The target is a DUF2513 domain-containing protein from Pseudoruminococcus massiliensis, and the sequence here may be just one domain of it. The binding site is mostly helical, mixing hydrophobic side chains with polar and charged ones.

Target sequence: MKLNYDCVRDVLLKLEEILTCEYSDGTISIESINIDNLYQALSDDYSVEDIFYSAYNLEQAGFLDANFLFGDGRIVDGVIFNITYSGHQFLQQIRPKTVWDKSKSVFKNIGTISVDIIKSVTSTILTDTINHYIHLPDSSNST

Starting design, an 89-residue minibinder with four helices: DEEEMEEALRRAVELNKKLMKVDDEEDAAFYMGVILMELALFFPPELEERYEEVMEKAFEGELTAEETIEGLADVFREFVKELKEKKKQ

In silico complex, binder last:
Amino acid sequence: MKLNYDCVRDVLLKLEEILTCEYSDGTISIESINIDNLYQALSDDYSVEDIFYSAYNLEQAGFLDANFLFGDGRIVDGVIFNITYSGHQFLQQIRPKTVWDKSKSVFKNIGTISVDIIKSVTSTILTDTINHYIHLPDSSNST
Amino acid sequence: DEEEMEEALRRAVELNKKLMKVDDEEDAAFYMGVILMELALFFPPELEERYEEVMEKAFEGELTAEETIEGLADVFREFVKELKEKKKQ
Repeated sequence: MKLNYDCVRDVLLKLEEILTCEYSDGTISIESINIDNLYQALSDDYSVEDIFYSAYNLEQAGFLDANFLFGDGRIVDGVIFNITYSGHQFLQQIRPKTVWDKSKSVFKNIGTISVDIIKSVTSTILTDTINHYIHLPDSSNST
Repeated sequence: DEEEMEEALRRAVELNKKLMKVDDEEDAAFYMGVILMELALFFPPELEERYEEVMEKAFEGELTAEETIEGLADVFREFVKELKEKKKQ
């Protein structure tokens, strides 16, 4: 299953549109939506597989606050609570279509390189940063 | 904004952990791309300009995939170097 980058951006845009605040009993709450509601909103443009895979990867990237239920390696149900702060920042970066078209082209180009090289380059950059700049809870062992 | 940069770096580390579990090249490139775009928000003007130049050349087909990833990595190595120098102060 390949990631559909047009679908990724459109999922974020649609969620921004349909996640709403509700006012009740003097409180404001964000109404969560079921993954089927997202599908219904985008089904004219994308397959269920593209929509669900896009939502899953956005959640994995930390851009959505969501819970997905899997059966046989496929999403069978899910609830999306919100777009995270970093999700909104990402959306603002990619909202101009010309910016997103350039980014997509570059990501597809890099995607022709072996997984091992992509992992090695990214990890090398971040390991140096971690060791010398920031303290992380998960990496705060006795060293 | 130093707190925002540190939070972005922590999230980049978490994304890198997910990247290490990925077997598909396009999925891996997506996670790398997300990491790079988020960190690029904190580049000083000279590095932002170099980053944009690499992205534009890659988009226009002037760079191979290997040249693209090396160009991006060079910008990030310089960013990390500047962070280390700032931390010493």

All structures and binding effects here are model predictions, so experiments might show something different. Each variant is built on and compared with the best design so far, called the reference. Substitutions are always in the binder, and target residues are identified as such.

What does K18S/A29K/A65T/T68Q do to the starting design?

Result: It is predicted to weaken binding greatly. On helix 1, the short S18 loses lysine's hydrogen bond to target Q60. K29 on helix 2 and Q68 on helix 4 both bond to the target backbone around I110, while T65 loses contact with target N109. The new bonds apparently cannot offset the losses.

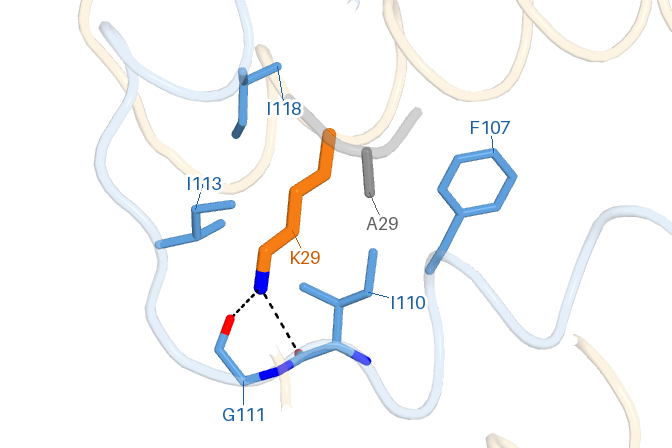
A29K near target I110 and G111, with the old side chain gray, the new one orange and target residues blue. Each close-up shows one of several predicted models, with close polar atoms joined by dashes; the text follows the consensus of the predictions, so the two can differ.

How does L9W/M20Y/G33I/F76I fare?

Result: The variant is predicted to be strongly deleterious. W9 adds contact with target L126 and I33 packs against target F107 and I110, but Y20 loses methionine's packing on target K119. I76 still meets target I125. Nearby on helix 2, M37 and L41 lose contacts, so the added bulk may disturb the fit.

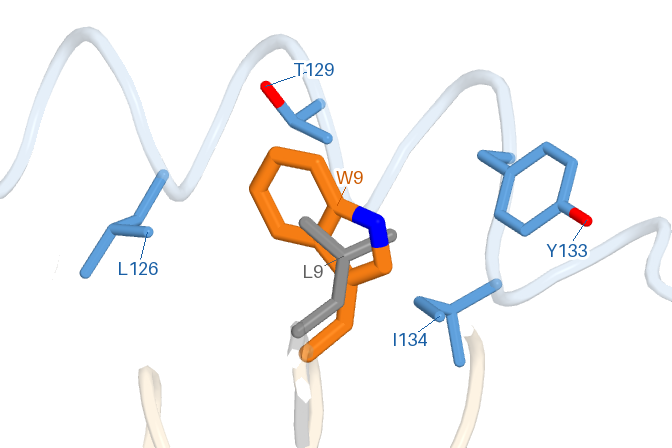
L9W beside target L126, T129, Y133 and I134.

What about F59H/K87R, on helices 3 and 4?

Result: The pair is predicted to strengthen binding and becomes the reference. H59 keeps phenylalanine's packing on target K102 and S105 and adds a hydrogen bond to S105, so a polar ring plausibly suits this polar patch. R87 trades a bond to the backbone of target Y133 for packing on target L136. Either substitution could be responsible.

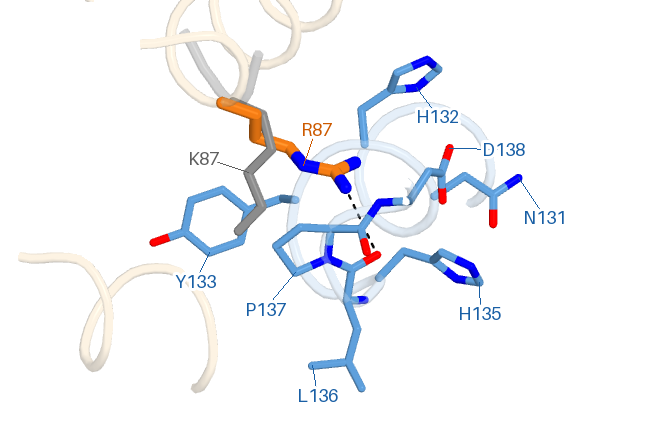
K87R near target Y133, H135 and L136.

What happens when F30L/F76M replaces aromatics on helices 2 and 4?

Result: Binding is predicted to weaken sharply. F30 sits among target L3, Y5, V8 and F107, whereas the smaller leucine reaches only Y5. M76 keeps its contact with target I125, which makes an underfilled pocket at position 30 the likelier cause.

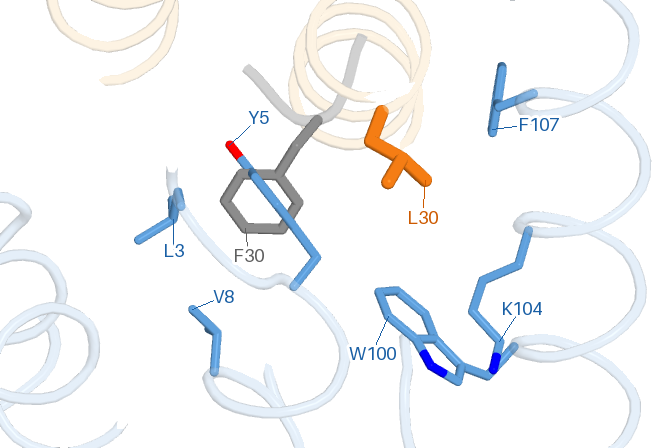
F30L among target L3, Y5, V8 and F107.

What is the effect of L19W/Y31T?

Result: This pair is predicted to be highly deleterious. On helix 2, threonine loses tyrosine's hydrogen bond to target N57 and makes no lasting contact. W19 on helix 1 picks up a bond to N57 but abandons leucine's packing on target K119 and T122. One patch seems to be covered at the expense of another.

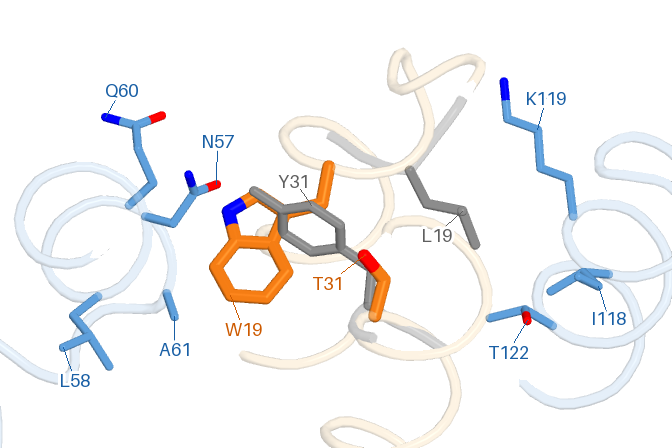
L19W and Y31T with target N57, A61, K119 and T122.

How does helix 2 respond to E25Y/L41D?

Result: The variant is predicted to weaken binding substantially. Y25 stays against target G111 and moves from target S114 and V115 to T112. D41 hydrogen-bonds to target Q93, where leucine packed. Putting a charge in a partly sheltered spot could be costly, but the contacts do not settle it.

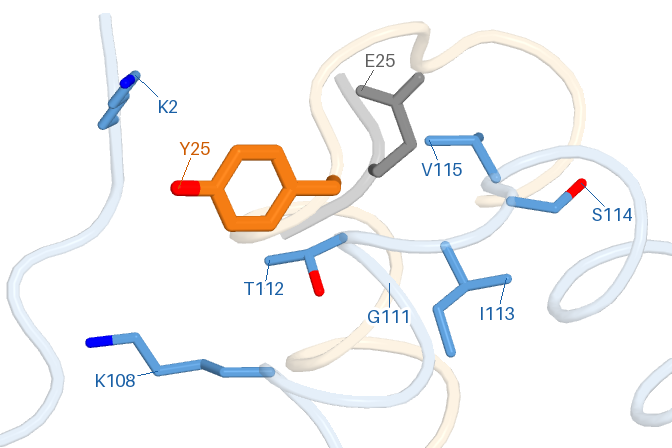
E25Y near target G111, T112, S114 and V115.

What does F30R/A58G do?

Result: It is predicted to be strongly deleterious. Like leucine, R30 keeps only target Y5, and it brings a charge to a hydrophobic pocket. G58 stays at the fringe of the interface, though glycine may loosen helix 3. On helix 1, packing against target Q60 and A61 also slips.

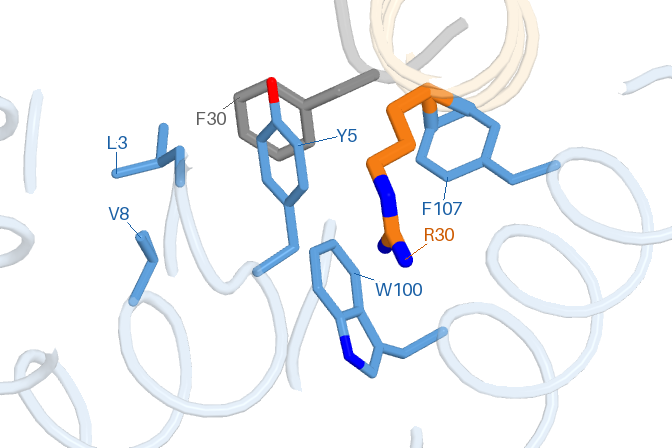
F30R among target L3, Y5, V8 and F107.

Where does N16I/K18A/Y31I/F76W lead?

Result: The set is predicted to weaken binding. Three side chains lose their hydrogen bonds: position 16 to target S123, 18 to target Q60 and 31 to target N57. W76 adds packing on target T122, but that probably does not pay for stripping these polar residues of their partners.

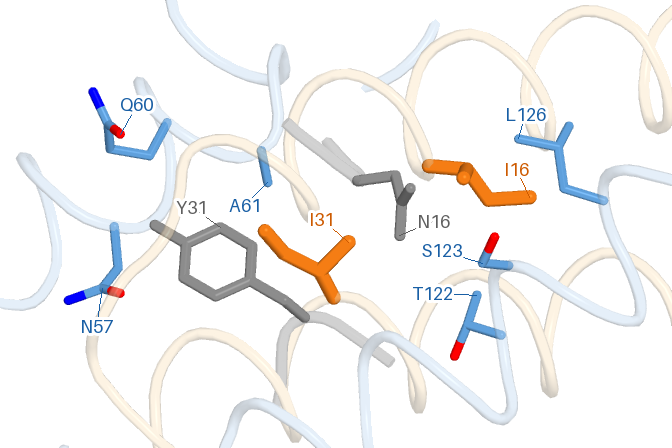
N16I and Y31I with target N57, A61, S123 and L126.

And K18H/A58V, on helices 1 and 3?

Result: This pair is predicted to be beneficial and is carried forward. Unlike serine or alanine, H18 keeps both packing and a hydrogen bond at target Q60. V58 rests against target S105, V106 and N109, where alanine made only glancing contact. Filling that gap is a plausible source of the gain, though neither substitution is tested alone.

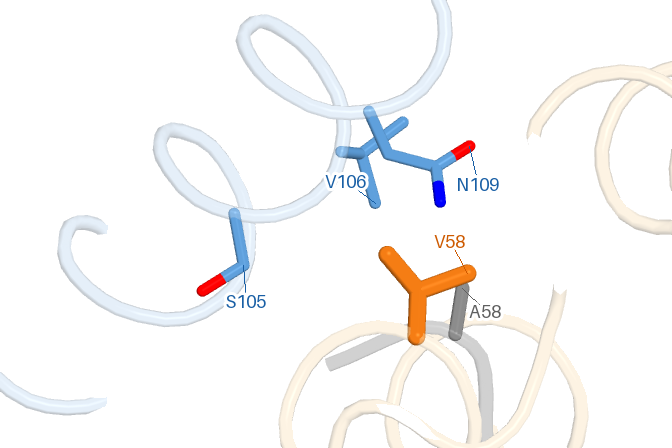
A58V facing target S105, V106 and N109.

What comes of E2A/V22A/D27R/A28E?

Result: Binding is predicted to weaken. On helix 2, R27 gives up aspartate's hydrogen bonds to target L3 and Y53 for one to target N57, which Y31 stops bonding to. E28 leaves target I118 for V115, a hydrophobic neighborhood ill suited to a charge. In the loop, A22 loses the backbone bond to target K119, and A2 keeps only its backbone bond to target Y133.

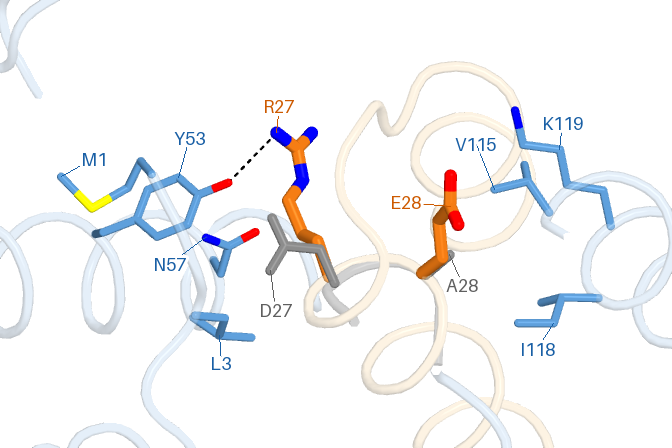
D27R and A28E with target L3, Y53, N57, V115 and I118.

How does M5I/N16D/A29W/L63H turn out?

Result: It is predicted to be strongly deleterious, and the binder's placement is too uncertain to assign contacts. In the reference, M5 packs on target Y133, N16 bonds to target S123 and the backbone of loop residue L63 bonds to target N109. A29 nestles against target F107 and I110, where tryptophan may not fit, but that is a guess.

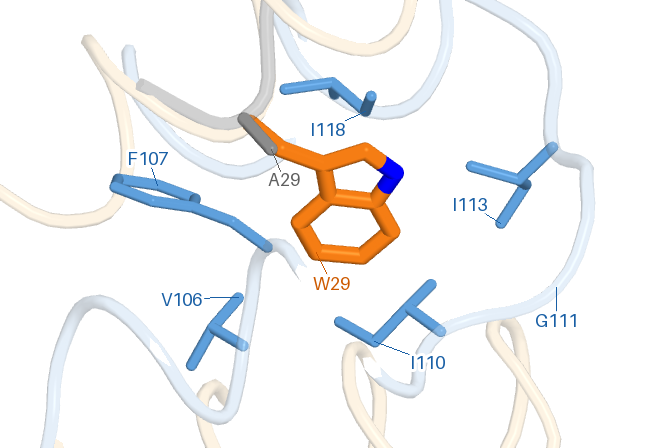
A29W near target F107 and I110.

What does E2K/E25P/A73E/V80T bring?

Result: The variant is predicted to strengthen binding and becomes the reference. The binder's K2 keeps its backbone bond to target Y133. On helix 4, E73 reaches target V121, while T80 retains only target H132. P25 lets go of target S114 and V115, as Y25 did, so those contacts seem dispensable. Proline may steady the start of helix 2, but the contacts offer no clear explanation.

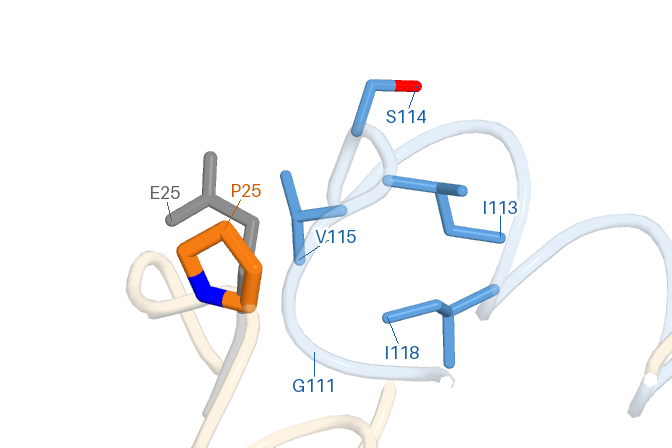
E25P near target G111, S114 and V115.

What happens with E26D/A28F/G33Y/F76Y?

Result: These substitutions are predicted to weaken binding greatly. F28 adds target V115, and Y33 packs among target F90, S103 and F107. D26 keeps the salt bridge to target K2, and Y76 stays on target I125. However, D27 loses target L3 and F30 loses target F107, suggesting that the new rings crowd helix 2 out of position.

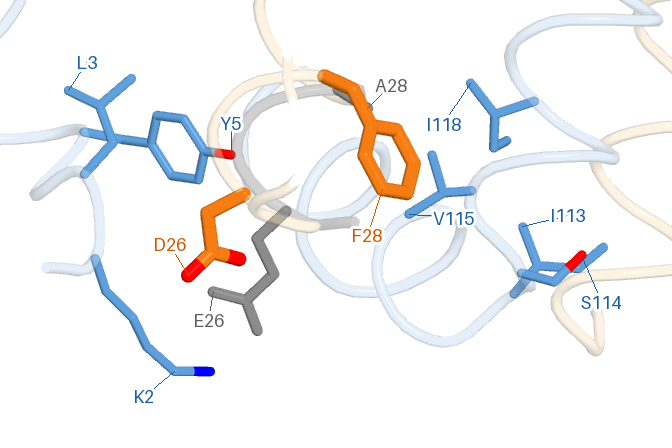
E26D and A28F with target K2, Y5, V115 and I118.

How about E26D/L39Y, both on helix 2?

Result: The pair is predicted to be deleterious. The shorter D26 keeps its bonds to target K2 and Y5 but loses packing on K2 and on target G111. Y39 gains target I125 and T129, while the binder's A12, I35 and L36 lose their contacts with that same target helix. The ring may act as a wedge.

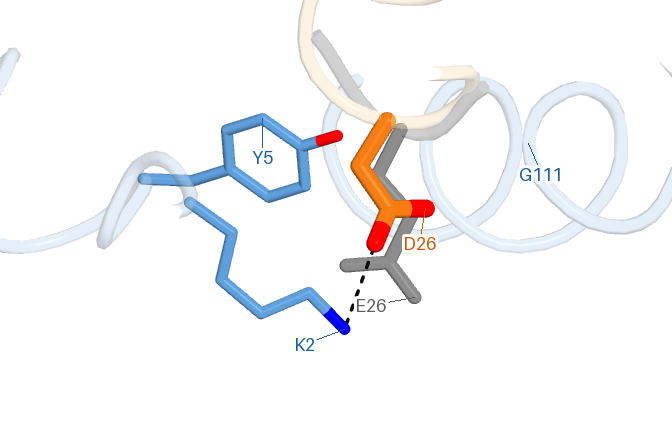
E26D beside target K2, Y5 and G111.

What does L9I/L15I/I69L/T80M change on helices 1 and 4?

Result: The effect is predicted to be neutral, so the reference stays. I15 and L69 keep their predecessors' partners, target A61 for the first and target I110, I113 and V121 for the second. I9 and M80 spread onto more of the target, including T129, but the binder's R11, A12 and F79 lose contacts, perhaps cancelling any gain.

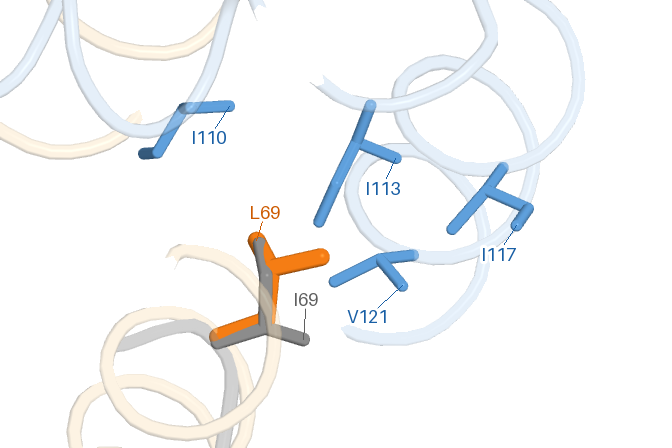
I69L against target I110, I113 and V121.

What is the outcome of M37R/E56D?

Result: Binding is predicted to stay about the same, and the pair is not kept. On helix 2, R37 trades packing on target F90 for a hydrogen bond to target S103. On helix 3, D56 preserves the salt bridge to target K102, which E52 now joins. Polar gains may balance the lost hydrophobic contact.

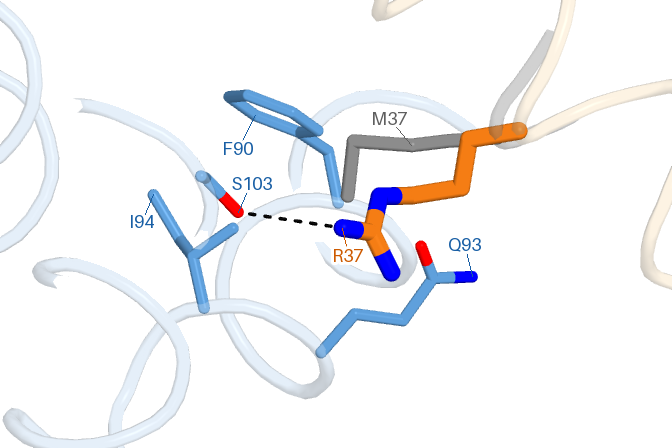
M37R near target F90, Q93 and S103.

The best design overall carries E2K/K18H/E25P/A58V/H59-containing helix 3 and helix 4 changes from the three retained variants: F59H/K87R, K18H/A58V and E2K/E25P/A73E/V80T. It is predicted to bind much more strongly than the start, with a confidently modelled interface.

Final sequence: DKEEMEEALRRAVELNKHLMKVDDPEDAAFYMGVILMELALFFPPELEERYEEVMEKVHEGELTAEETIEGLEDVFREFTKELKEKRKQ

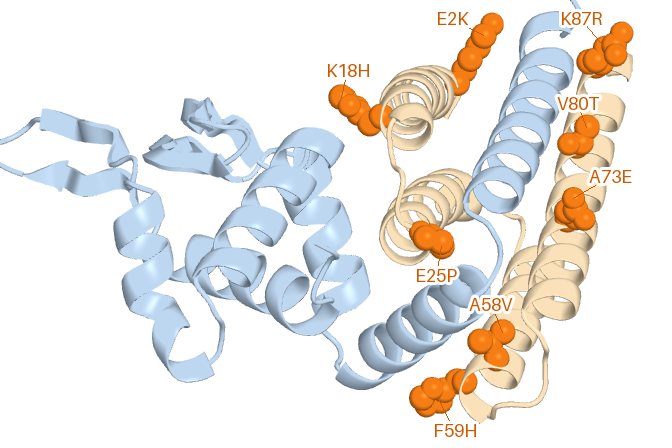
The final complex, with the target pale blue, the binder pale orange and side chains that differ from the start as orange spheres.

What does this target want from a binder? Because substitutions come in groups, lessons about single positions are inferences. The predictions favor a hydrophobic center: F30 against target L3, V8, F90 and F107, L19 on target K119 and T122, and an aliphatic residue at 69 against target I110, I113 and V121. Residues 28, 29 and 33 are best left small, while valine suits the gap at 58.

Around that center, the predictions favor polar side chains that reach specific target partners: N16 to S123, H18 to Q60, E26 to K2, D27 to Y53, Y31 to N57, H59 to S105 and an acid at 56 to K102. Positions 15, 37 and 80 appear more forgiving. They disfavor replacing F30 with leucine or arginine, removing those hydrogen bonds, and adding bulky rings that gain contacts of their own while displacing their neighbors'.